# Side-chain variants of a minibinder against a DUF2141 protein

This site on a DUF2141 domain-containing protein from Cyanobacteriota posed a mixed chemical problem: covering nonpolar side chains on strands and loops while satisfying the polar backbone between them. All structures and binding effects described here were predicted, not measured.

Target: MSETSTLTIQVSGLRNANGNLCVALFNSPDGYPSNITEAIRLSSVLIETTPQVILFEELAYGTYAIVAFHDENGDSKLNTNFLGIPKEGIGFSGDPKIWRGVPAYEKVKFEFTPEEKTIGITMKYLL

Starting 88-residue binder: NEPFDFWRELFEENEIFRALYYPESNEEFERELRRMIRRLRRRMRVPRRERRRMERLLRRAERALRDEAYEEALEFFLRAVRIFEANQ

Each variant carried mutations in the binder and was compared with the working design, the best so far.

## Leu78→Val and Glu85→His

In helix 5, Leu78 grazed target Ile85 and Leu127, while Glu85 hydrogen-bonded to target Asn81. The modelled interface deteriorated, and both mutations were dropped. His85 kept the bond and added packing, but binder Glu9 lost its bond to the target Leu78 backbone, possibly outweighing that gain.

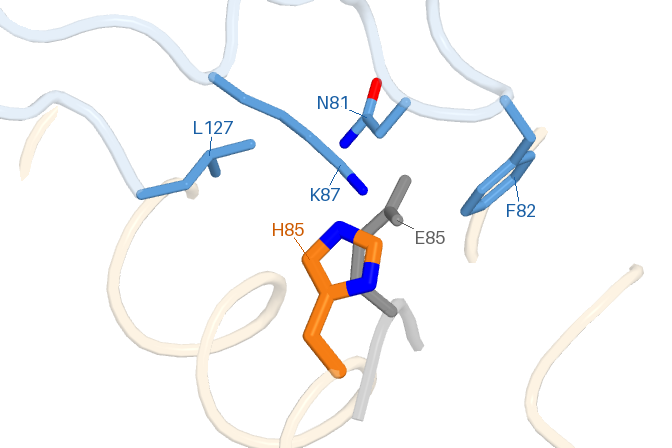
Glu85→His near target Asn81 and Phe82, with the old side chain gray, the new orange and target residues blue. Dashes in these pictures mark polar contacts in a single prediction; the description keeps to bonds found in a majority of the models.

## Phe84→Trp

Phe84, in helix 5, rested against target Phe82. Predicted binding was essentially unchanged, so phenylalanine stayed. The larger ring found no additional partner.

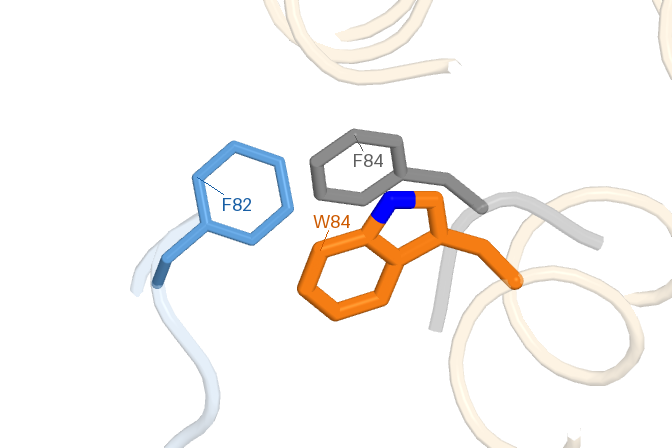
Phe84→Trp beside target Phe82.

## Ile16→Met, Phe77→Tyr and Glu85→Trp

Ile16 brushed target Leu83, Phe77 covered target Leu83 and Ile85, and Glu85 bonded to target Asn81. The combination was expected to hurt badly and was discarded. No reliable bound arrangement emerged, leaving the cause unresolved.

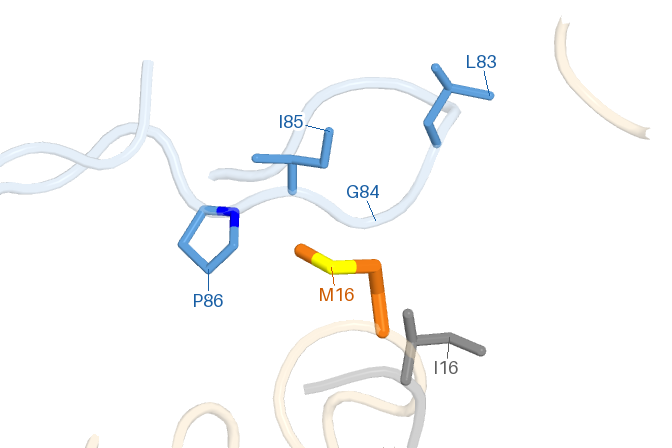
Ile16→Met near target Leu83, Gly84 and Ile85.

## Glu9→Trp, Phe11→Arg and Arg82→Ala

Glu9 and Arg82 bonded to the target backbone at Leu78 and Leu126, respectively; Phe11 sat among target Pro33, Val67, Phe92 and Val102. The modelled interface deteriorated sharply, and nothing was kept. The binder could not be placed with confidence. Burying arginine in a nonpolar pocket was one plausible cause, though not isolated.

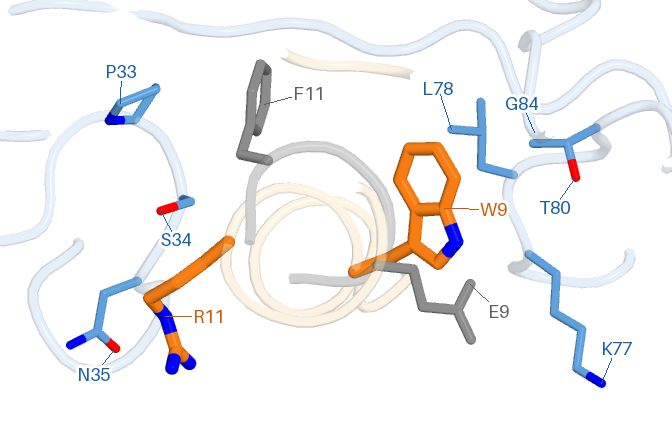
Phe11→Arg and Glu9→Trp near target Pro33, Ser34 and Leu78.

## Glu2→Asn, Trp7→Phe and Met36→Tyr

Glu2 had no steady partner, Trp7 of helix 1 lay across the target strands around Ala24 and Phe69, and Met36 skimmed target Leu83. The modelled interface improved, making this the working design. Phe7 retained the central strand contacts, Tyr36 packed against target Leu83, and binder Glu71 gained a salt bridge to target Lys97. An easier fit for the smaller ring or better leucine coverage may have contributed.

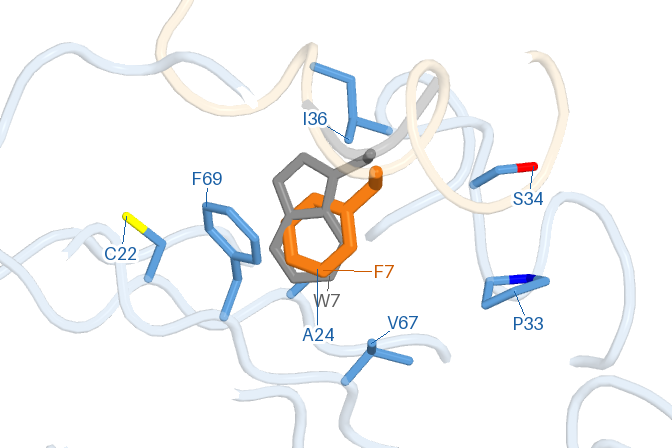
Trp7→Phe against target Ala24, Val67 and Phe69.

## Asn14→Val

Asn14, in a binder loop, hydrogen-bonded to the target Gly84 backbone. Valine was expected to hurt, so asparagine remained. The new side chain touched target Pro86 but could not hydrogen-bond, suggesting that packing was a poor substitute here.

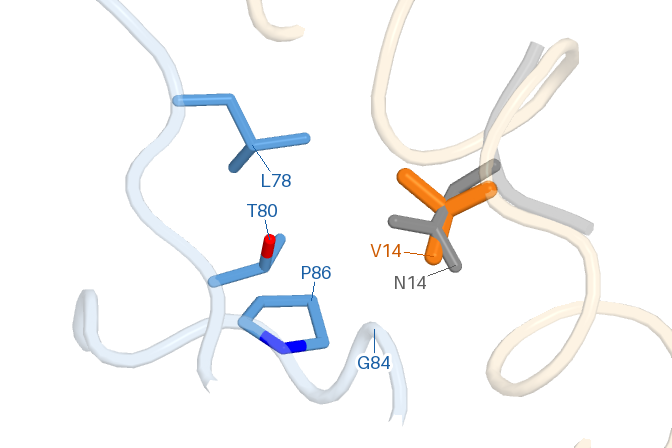
Asn14→Val near target Gly84 and Pro86.

## Ile16→Thr and Tyr22→Leu

Ile16, in helix 2, now lay along target Leu83, Gly84 and Ile85, while loop residue Tyr22 met target Gly101 and Val102. The pair was expected to help and was carried forward. Leu22 kept only the glycine contact. Thr16 bonded to the target Leu83 backbone while preserving neighboring packing, a likely but unisolated benefit of its hydroxyl.

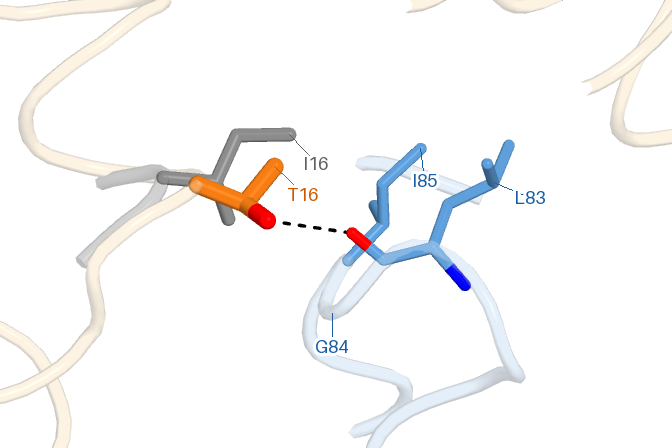
Ile16→Thr beside target Leu83, Gly84 and Ile85.

## Tyr21→Asp

Tyr21 of helix 2 contacted target Ile98 and Leu126 and shared a backbone hydrogen bond with target Gly101. The modelled interface deteriorated greatly, and tyrosine was retained. Aspartate lost both the packing and the bond. The ring probably held the backbone in position as a short, charged side chain could not.

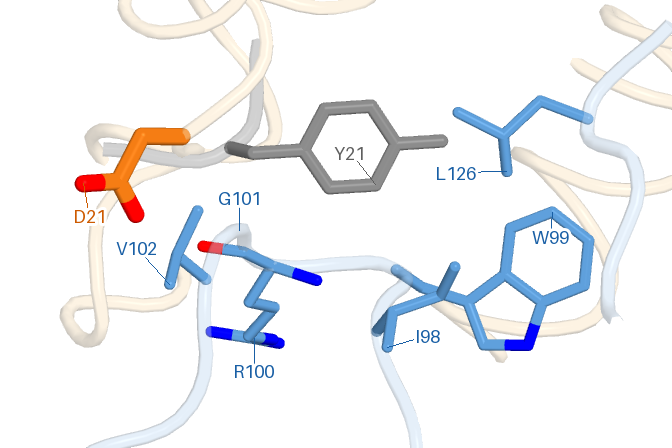
Tyr21→Asp near target Ile98, Gly101 and Leu126.

## Phe6→Met, Glu9→Gln and Leu22→Tyr

Phe6 touched target Phe69 and Leu78, Glu9 bonded to that leucine's backbone, and Leu22 met target Gly101. The prediction hardly moved, and the working design stood. Met6 shifted toward target Ser76 and Lys77, while Gln9 and Tyr22 preserved their predecessors' contacts. The bond from position 9 apparently needed no charge.

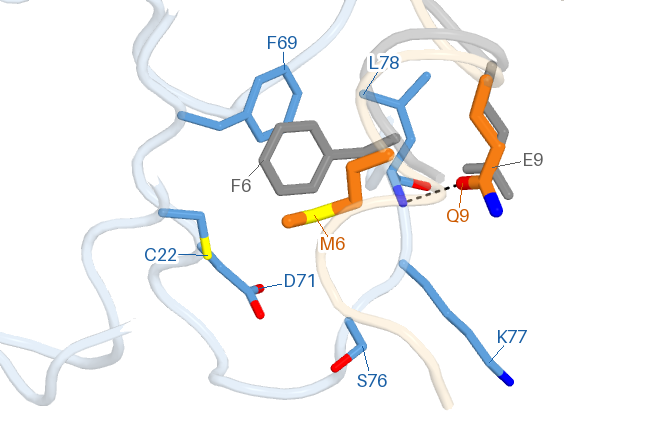
Phe6→Met and Glu9→Gln near target Phe69, Lys77 and Leu78.

## Phe6→Pro

Phe6 reached target Phe69 and Leu78 from the first turn of helix 1. With proline the modelled interface improved, and the mutation was adopted. Pro6 kept both partners and added target Ser76 and Lys77, while binder Pro3 and Phe7 gained strand contacts. Proline often suits a helix's first turn and may have seated this segment more closely.

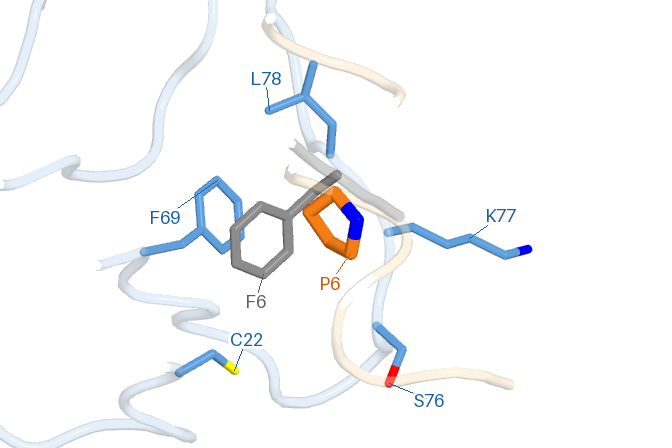
Phe6→Pro among target Phe69, Ser76, Lys77 and Leu78.

## Phe29→Tyr, Leu40→Met and Leu74→Ile

Phe29 and Leu74 both pressed against target Trp99, and Leu40 spanned target Phe82 and Leu83. These mutations were expected to hurt and were set aside. Tyr29 and Ile74 only grazed the tryptophan, and Met40 lost target Leu83, so looser packing was the likely cost.

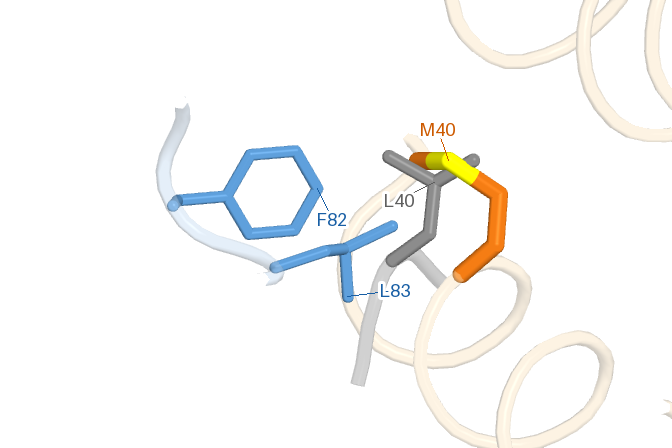
Leu40→Met beside target Phe82 and Leu83.

## Tyr21→Phe

Tyr21 laid its ring against target Ile98 and Leu126. Removing the hydroxyl left the modelled interface about as good, and tyrosine stayed. Phe21 retained target Leu126 and made backbone bonds with target Arg100 and Gly101. Together with the aspartate result, this suggested that the ring mattered more than its hydroxyl.

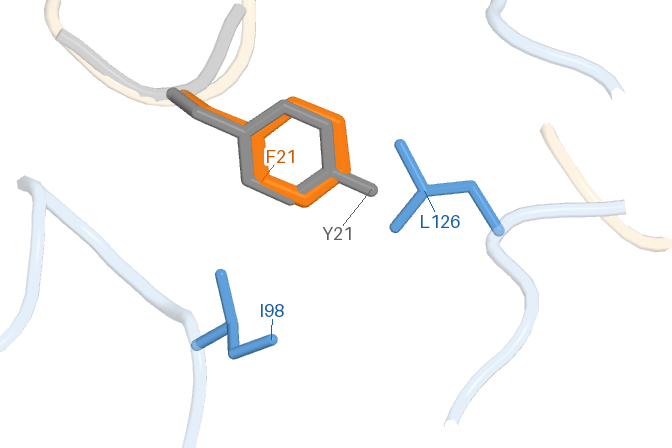
Tyr21→Phe near target Ile98 and Leu126.

## Arg39→Val and Glu71→Ile

Arg39 of helix 3 bonded to the target Phe82 backbone; Glu71 of helix 5 paired with target Lys97 and touched target Trp99. The modelled interface deteriorated, and neither mutation was kept. Both replacements retained some packing, but the hydrogen bond and salt bridge disappeared, and either loss could have contributed.

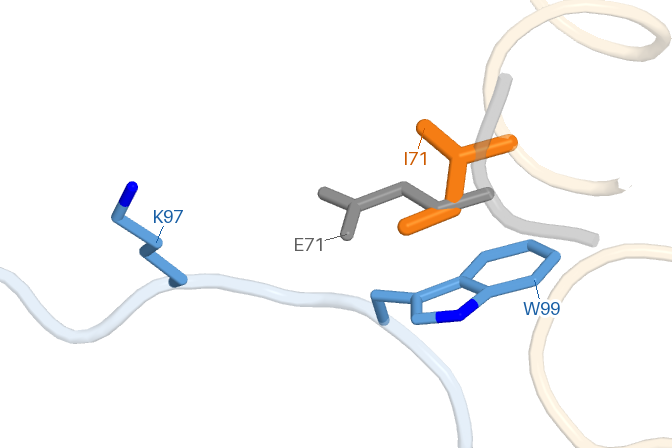
Glu71→Ile beside target Lys97 and Trp99.

## Thr16→Val, Leu74→Phe and Phe84→Leu

Thr16 bonded to the target Leu83 backbone, Leu74 met target Trp99, and Phe84 met target Phe82. Predicted binding suffered severely, so the set was rejected. All three kept their packing partners, but Val16 lacked the hydrogen bond, and binder Phe11 lost target Val67. The missing hydroxyl was a suspect, inseparable here from the two size changes.

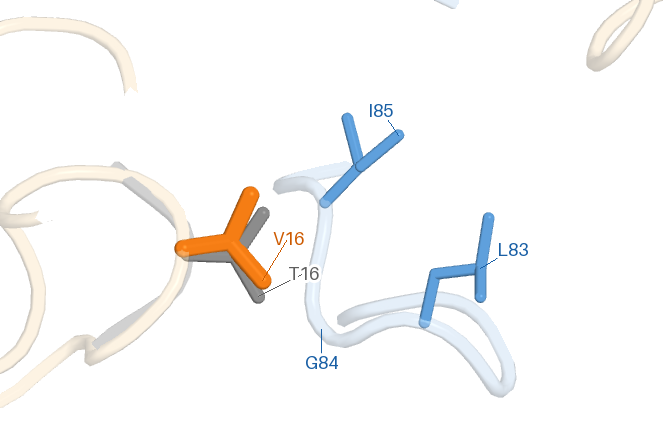
Thr16→Val beside target Leu83, Gly84 and Ile85.

## Glu71→Leu

Glu71 touched target Trp99 and formed the salt bridge with target Lys97. Leucine was expected neither to help nor to hurt and was not adopted. It packed against both residues, apparently offsetting the lost charge pair. This cast suspicion on the earlier Arg39→Val, although Ile71 had also lost the lysine packing.

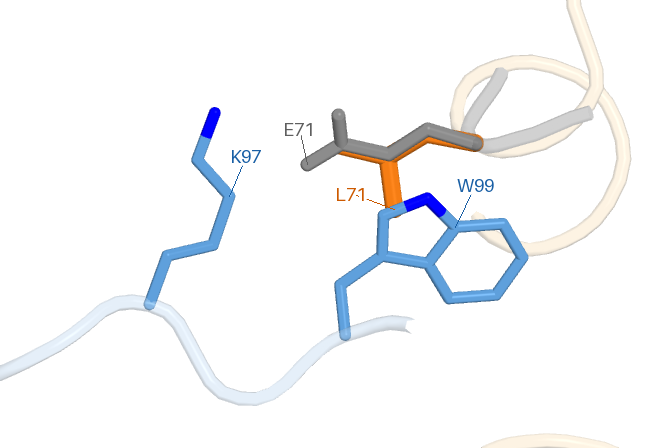
Glu71→Leu beside target Lys97 and Trp99.

## Pro6→Tyr

Pro6 nestled against target Phe69, Ser76, Lys77 and Leu78. The modelled interface deteriorated with tyrosine, so proline remained. Tyr6 reached target Glu88 and Ile90 but left the serine and lysine, and binder Pro3, Phe7 and Leu10 lost contacts. A bulky ring probably displaced its neighbors.

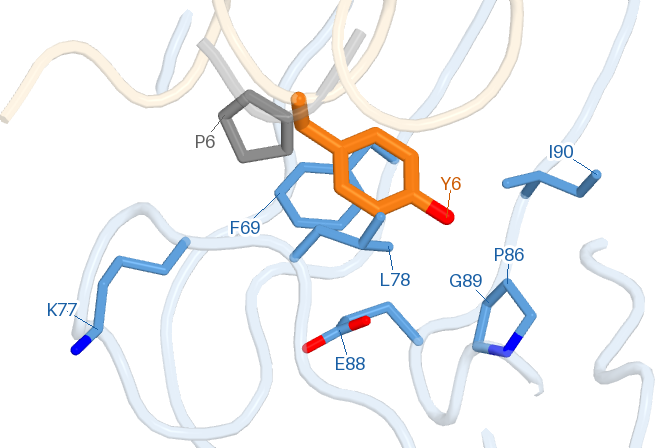
Pro6→Tyr near target Phe69, Leu78, Glu88 and Ile90.

## Phe11→Ser, Leu22→Ala and Arg82→Gln

Phe11 filled the pocket around target Val67 and Phe92, Leu22 touched target Gly101, and Arg82 bonded to the target backbone at Leu126 and Leu127. The variant was expected to hurt greatly and was dropped. Ser11 and Ala22 scarcely reached the target, and Gln82 lost the bond to target Leu126. The emptied pocket seemed the likeliest cause, though position 11 was never changed alone.

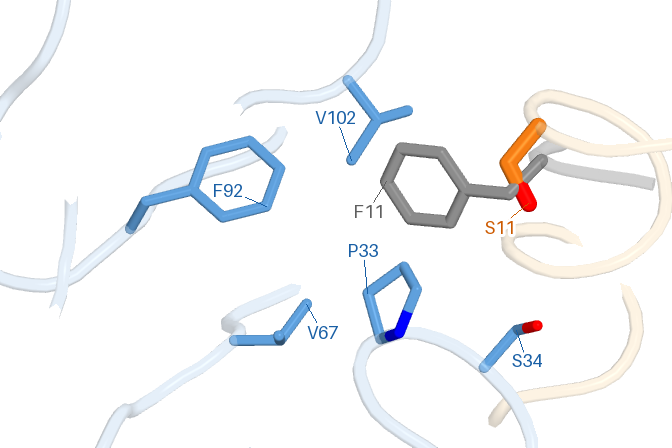
Phe11→Ser near target Val67, Phe92 and Val102.

## The final design and what the predictions favor

The best design carried Glu2→Asn, Phe6→Pro, Trp7→Phe, Ile16→Thr, Tyr22→Leu and Met36→Tyr. Its interface was confidently modelled and predicted to be far better than the starting one.

Final binder: NNPFDPFRELFEENETFRALYLPESNEEFERELRRYIRRLRRRMRVPRRERRRMERLLRRAERALRDEAYEEALEFFLRAVRIFEANQ

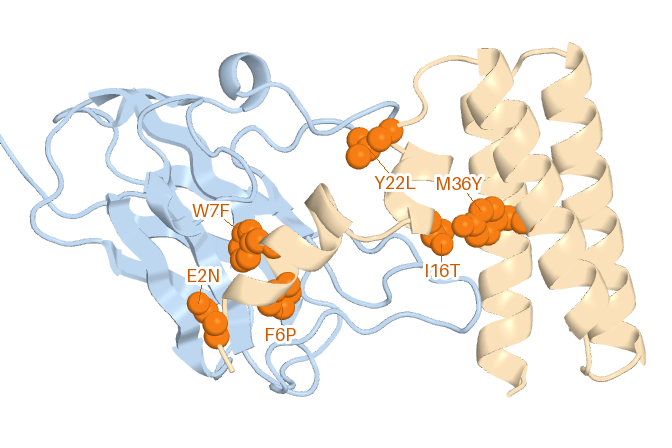
The final complex, with the target pale blue, the binder pale orange and mutated side chains as orange spheres.

The predictions favor a binder whose first helix lays Phe4, Phe7 and Phe11 on the target's nonpolar strands, with compact proline at position 6. They also favor an aromatic ring at binder position 21, close packing of Phe29 and Leu74 on target Trp99, and coverage of target Leu83 by Tyr36 and Leu40.

Along the target's exposed backbone, they favor hydrogen-bonding side chains, most clearly binder Asn14 and, judging from combined mutations, Thr16, Arg39 and Arg82. Binder position 71 accepts glutamate or leucine, and position 84 phenylalanine or tryptophan. The changes to avoid are tyrosine at 6, valine at 14, aspartate at 21 and, probably, a small or charged residue at 11.